Side-chain swaps in an antibody Fv against a plant cystatin

Target, a cystatin domain-containing protein from Mesangiospermae: MARKSGSLVGGWKPIEDIKDPHVQELGEFAVSEHNKEAKKNLKFDQVVRGDTQVVSGLKYRLVVTAKDGSVKNEYEAIVWEKAWLGFKNLTSFKQL

Starting Fv, numbered sequentially along each chain: VH: EVQLVESGGGLVQPGGSLRLSCAASGFTFRSYDMSWVRQAPGKGLEWVSLILSAGYTFYADSVKGRFIISRDNSKNTLYLQMNSLRAEDTAVYYCARVTRKGRMDVWGQGTTVTVSS VL: DIQLTQSPSFLSASVGDRVTITCRASQGIGSALAWYQQKPGKAPKLLIYGASSLQSGVPSRFSGSGSGTEFKLTISSLQPEDFATYYCQQYYDLFATTFGQGTRLEIK

All structures and binding changes here are computed predictions, not measurements.

1. The first mutant is heavy K101E+G102R, and relative to the starting design, predicted binding deteriorates sharply. Heavy K101 only grazes target A83 and W84, and heavy G102 grazes target W84. The mutant cannot be placed reliably on the target, so either charge reversal or crowding where glycine sat could be responsible. The starting design remains the incumbent.

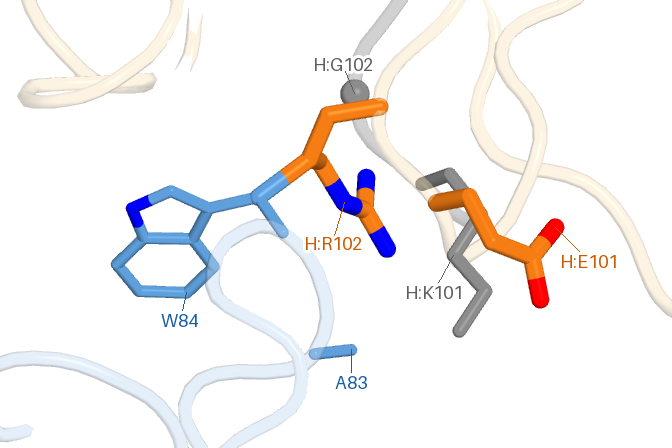
Heavy K101E+G102R near target A83 and W84, with old side chains gray, new ones orange and target residues blue. These views use one predicted model apiece and draw its polar contacts as dashes; a bond that most other predictions lack is treated as absent in the text.

2. After light F95L, the Fv is predicted to hold on far more loosely than the incumbent does. The CDR-L3 phenylalanine rests against target G57 and W84, while the leucine version finds no convincing docking. A flat aromatic ring probably fits against glycine and tryptophan better than a smaller, branched side chain.

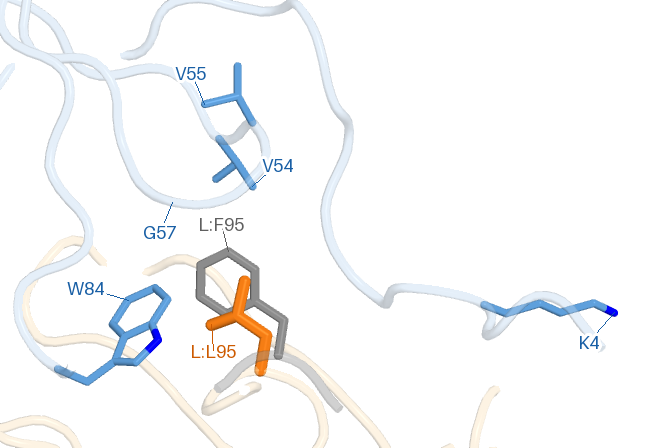
Light F95L with target V54, G57 and W84.

3. When heavy Y56G + light Y91L is introduced, the modelled complex is much weaker. Heavy Y56 lies against target K13, T52, V54 and L58 and hydrogen-bonds to target T52, whereas light Y91 only brushes target W84 and L85. The mutant has no dependable placement. Removing the heavy-chain ring is the likelier cause, though the swaps are not separated.

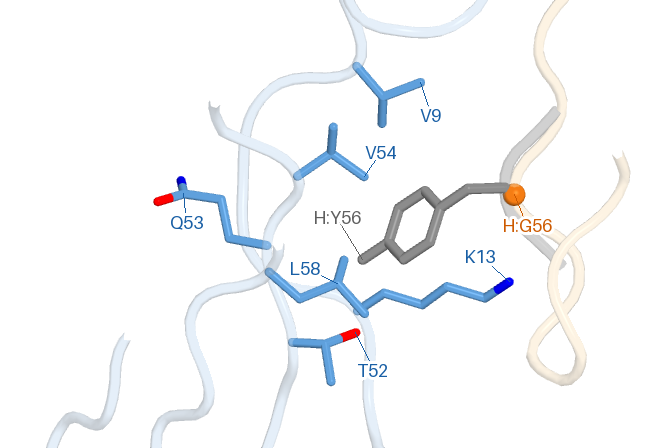
Heavy Y56G laid onto the earlier design's pose, with target K13, T52, V54 and L58.

4. Here's what heavy Y56W + light L94M does: it raises predicted affinity, and the mutant becomes the incumbent. The CDR-H2 tryptophan still hydrogen-bonds to target T52, giving up the bond to that residue's backbone and the contact with target L58 while reaching target L8 and Q53. Light M94 sits against target W84, as leucine did. Elsewhere, heavy S31 and R100 gain polar contacts with target D20, and heavy A54 loses its backbone bond to target K13. The broader ring may cover the target strand better, but the gain belongs to the pair.

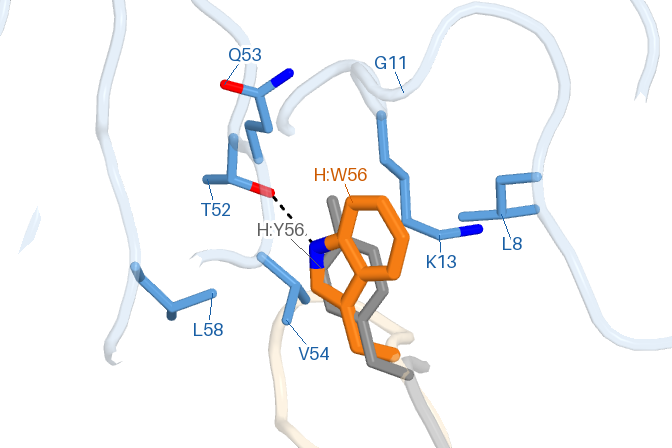
Heavy Y56W with target L8, K13, T52, Q53, V54 and L58.

5. Next is heavy G55L + light G30E, and relative to the incumbent, predicted binding improves. Heavy G55 hardly reaches target K13, whereas leucine leans on target E16, presumably along the glutamate's nonpolar stem. Light position 30 goes from no lasting contact to a faint one with target L85. Light Y91 also settles against target W84, and heavy W56 leaves target L8. Neither swap is isolated, and both carry forward.

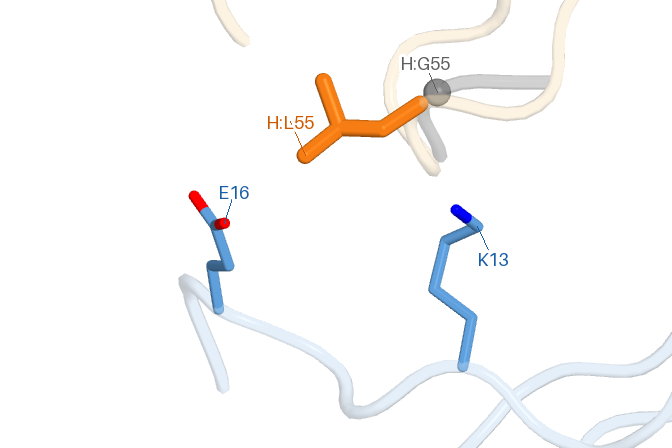
Heavy G55L with target K13 and E16.

6. After heavy L55V+W56V, the predicted grip is far looser than the incumbent's. Heavy V55 keeps target E16 and adds D17. Heavy V56 meets target K13 and I15 but lacks tryptophan's contacts with target T52, Q53 and V54. The Fv shifts, losing the heavy R30 salt bridge to target D17 and the heavy R100 backbone bond to target W84. Valine at heavy 56 may be too short to reach the strand.

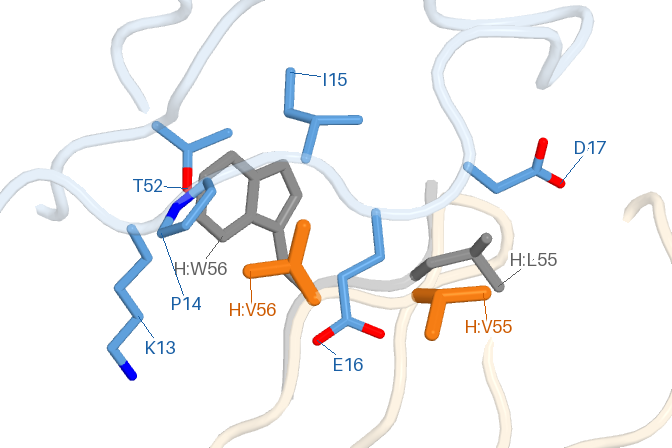
Heavy L55V+W56V, the old binder laid onto the new pose, with target K13, I15, E16, D17 and T52.

7. When heavy R100N is introduced, the computed complex is much weaker. This CDR-H3 arginine lies against target H22 and A83, hydrogen-bonds to the histidine, and pairs backbone to backbone with target W84. With asparagine, no trustworthy arrangement emerges. It can still form hydrogen bonds, but probably lacks the reach.

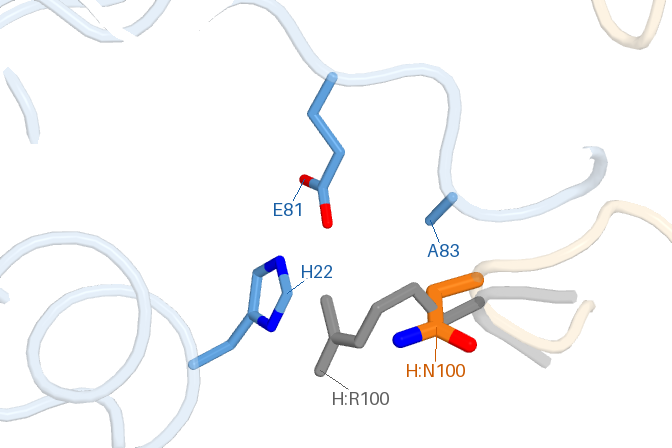
Heavy R100N laid onto the earlier design's pose, with target H22, E81 and A83.

8. Here's what heavy R100I + light Y91R does: it lowers predicted affinity greatly. Isoleucine preserves the packing with target H22 and A83, but the hydrogen bonds to target H22 and W84 are gone. Light R91 only skims target W84 and L85, where tyrosine sat firmly against the tryptophan. Either loss could contribute.

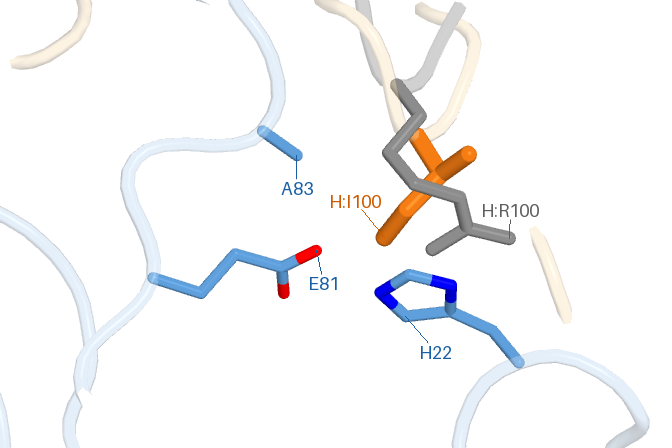
Heavy R100I with target H22, E81 and A83.

9. For light A32V+Y91N, predicted binding deteriorates relative to the incumbent. Light position 32 stays peripheral, brushing target L85 as alanine and also W84 as valine. Light N91 retains just a trace of tyrosine's contact with target W84. A small polar group may suit that greasy neighbour poorly, although the valine could share the blame.

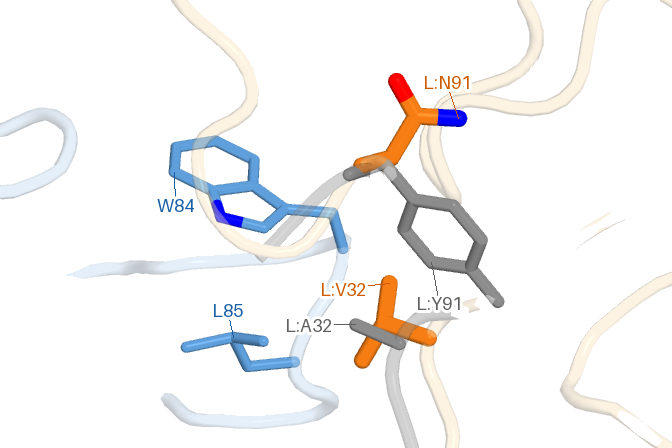
Light A32V+Y91N with target W84 and L85.

10. After heavy K101I, the Fv is expected to hold on much more loosely than the incumbent does. Lysine and isoleucine both make only glancing contact with target A83 and W84, so the contacts don't explain the drop. Together with mutant 1, this suggests that the lysine matters through its charge or its effect on CDR-H3 shape.

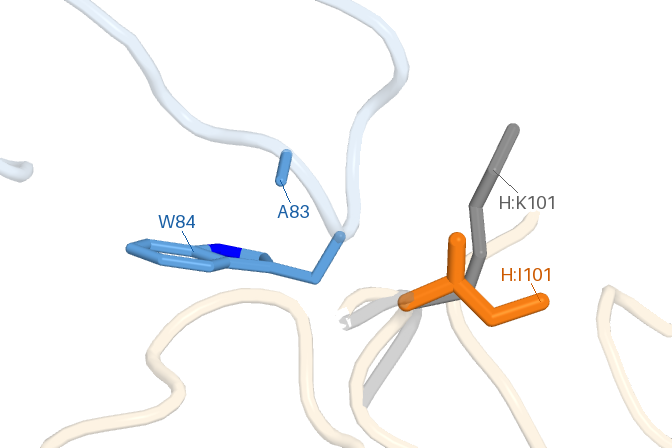
Heavy K101I with target A83 and W84.

11. When heavy W56Y is introduced, the predicted complex is far weaker. Tyrosine recovers its original contacts, including target L58 and the backbone of target T52, but loses target Q53, and heavy L55 comes away from target E16. This reversion isolates tryptophan's value in the current background. Its bulk may position the loop in a way that outweighs tyrosine's extra hydrogen bonding.

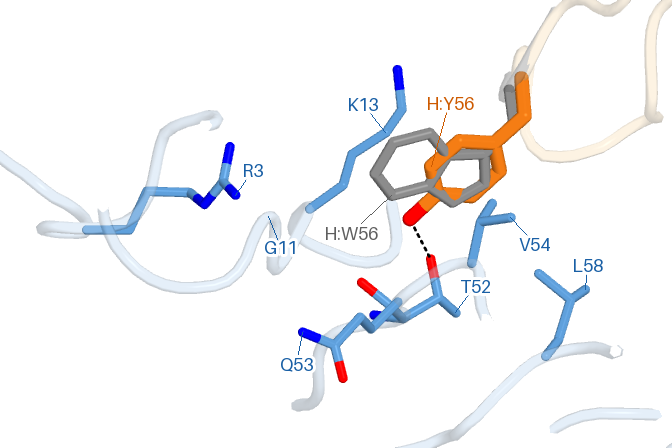
Heavy W56Y with target K13, T52, Q53, V54 and L58.

12. Here's what heavy L55F + light M94D does: it cuts predicted affinity sharply. Phenylalanine meets target E16, as leucine did. Aspartate keeps methionine's contact with target W84, adds target S56, forms a salt bridge with target K4 and hydrogen-bonds to the backbone of target G57. However, the Fv shifts, and target W84 loses its backbone-mediated bonds with heavy R100 and light Y92 as well as its packing with light Y91. The new polar contacts seem a poor trade for that arrangement.

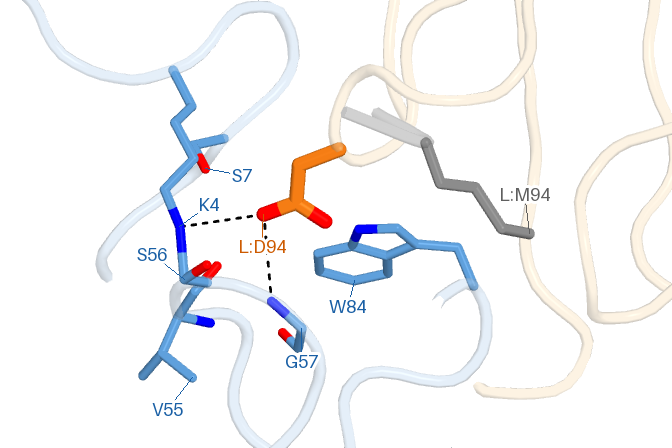
Light M94D with target K4, S56, G57 and W84.

13. For heavy R100P, computed binding deteriorates severely relative to the incumbent. Arginine engages target H22, A83 and W84, while the proline mutant cannot be docked with any certainty. Proline has neither a long polar side chain nor a backbone NH, and it may also distort the loop.

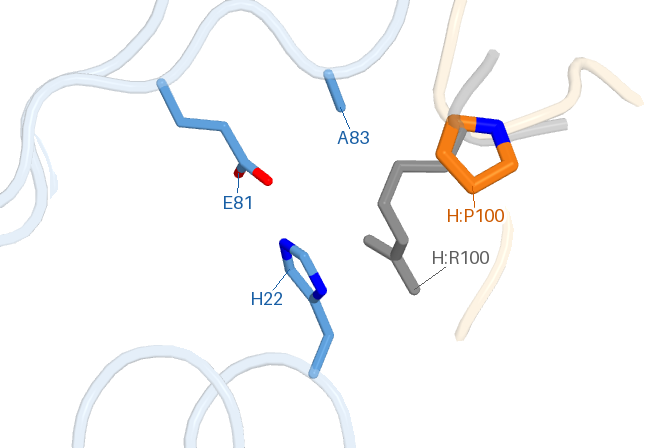
Heavy R100P laid onto the earlier design's pose, with target H22, E81 and A83.

14. After heavy R30T, the modelled hold is looser than the incumbent's. The CDR-H1 arginine forms a salt bridge with target D17, whereas threonine scarcely reaches target D17 and D20. These acidic residues appear to favor a long, positively charged partner.

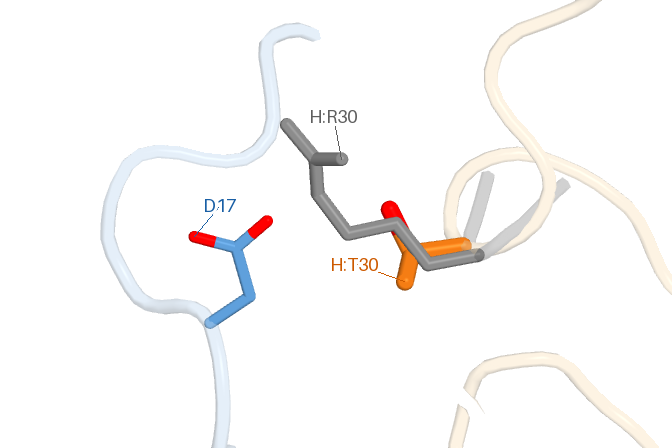
Heavy R30T with target D17.

15. When heavy A54V is introduced, the predicted complex is tighter, and this mutant takes over as the incumbent. Alanine only grazes target K13 and T52, but valine nestles against the threonine. Its extra methyl groups probably fill a small gap beside the target strand.

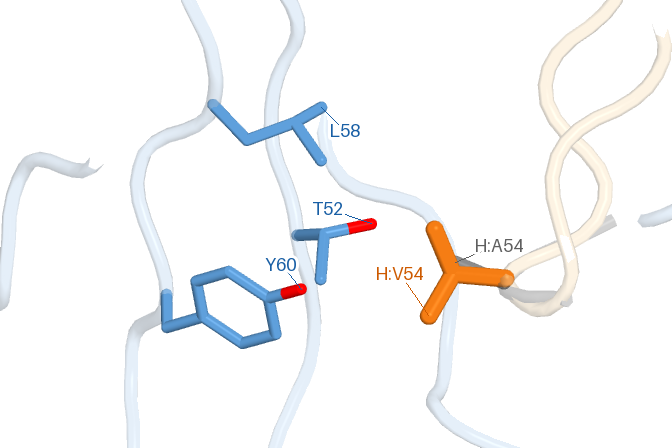
Heavy A54V with target T52, L58 and Y60.

16. Here's what heavy Y59T does: it leaves predicted affinity about unchanged. Both residues make only marginal contact with target R3, so the ring seems to add little at this edge. The swap is not kept.

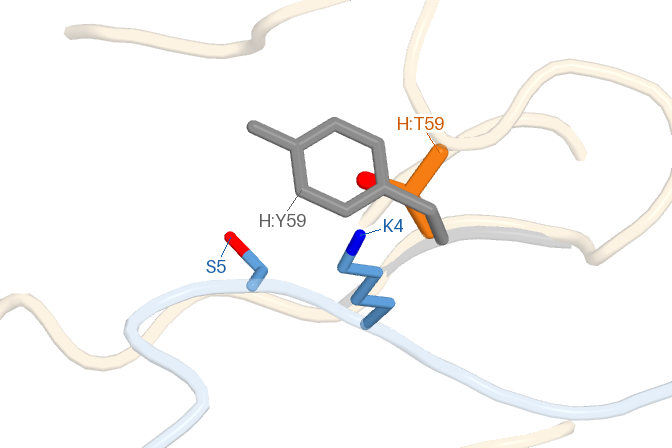
Heavy Y59T, the old binder laid onto the new pose, with target K4 and S5.

17. For light Y91I, predicted binding stays about level with the incumbent's, and the swap is not kept. Isoleucine makes fainter contact with target W84 than tyrosine does, and the heavy R100 backbone bond to that tryptophan disappears. Neither contact seems indispensable here, which cautions against blaming earlier drops on those losses alone.

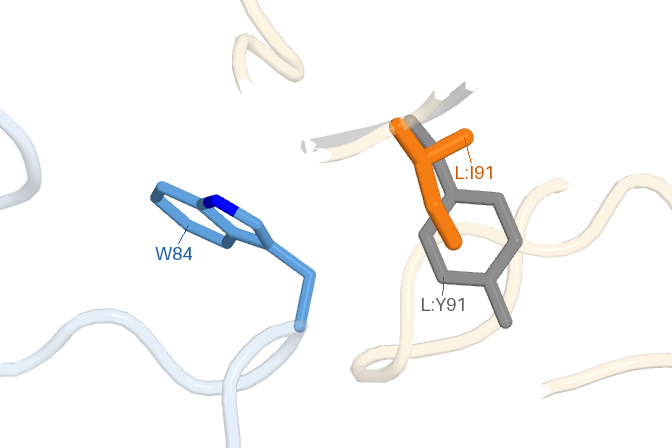
Light Y91I with target W84.

The best design overall is mutant 15, which carries heavy A54V+G55L+Y56W and light G30E+L94M. Its interface is confidently modelled, and its predicted binding is far better than the starting design's.

Final sequence: VH: EVQLVESGGGLVQPGGSLRLSCAASGFTFRSYDMSWVRQAPGKGLEWVSLILSVLWTFYADSVKGRFIISRDNSKNTLYLQMNSLRAEDTAVYYCARVTRKGRMDVWGQGTTVTVSS VL: DIQLTQSPSFLSASVGDRVTITCRASQGIESALAWYQQKPGKAPKLLIYGASSLQSGVPSRFSGSGSGTEFKLTISSLQPEDFATYYCQQYYDMFATTFGQGTRLEIK

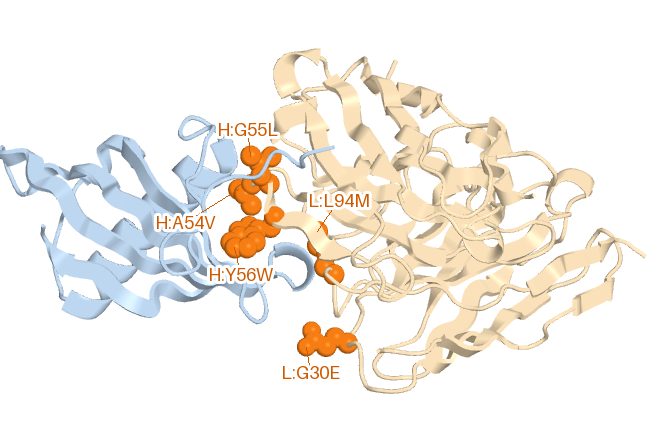
The whole final complex, target pale blue and binder pale orange, with side chains that differ from the start as orange spheres.

The predictions favor a hydrophobic CDR-H2 over the target strand at T52 to V54 and the nearby loop at K13 and E16. That means valine at heavy 54 against target T52, leucine at heavy 55 against target E16, and especially tryptophan at heavy 56, which spans target L8, K13 and V54 and hydrogen-bonds to target T52. Heavy L52 and F58 complete the patch against target L58 and V54, respectively.

They also favor surrounding target W84 and L85 with CDR-L3: an aromatic ring at light 95, a nonpolar side chain at light 94, tyrosine or isoleucine at light 91, and light Y92 with its backbone hydrogen bond. Long, positively charged residues are preferred at heavy 100 beside target H22, at heavy 30 opposite target D17 and, for less clear reasons, at heavy 101. Heavy L55, light E30 and light M94 each arrived with another swap, so their individual worth is unsettled.

The predictions disfavor shrinking heavy W56 or light F95, replacing those basic residues, or gaining polar contacts at the price of shifting the Fv's seat around target W84.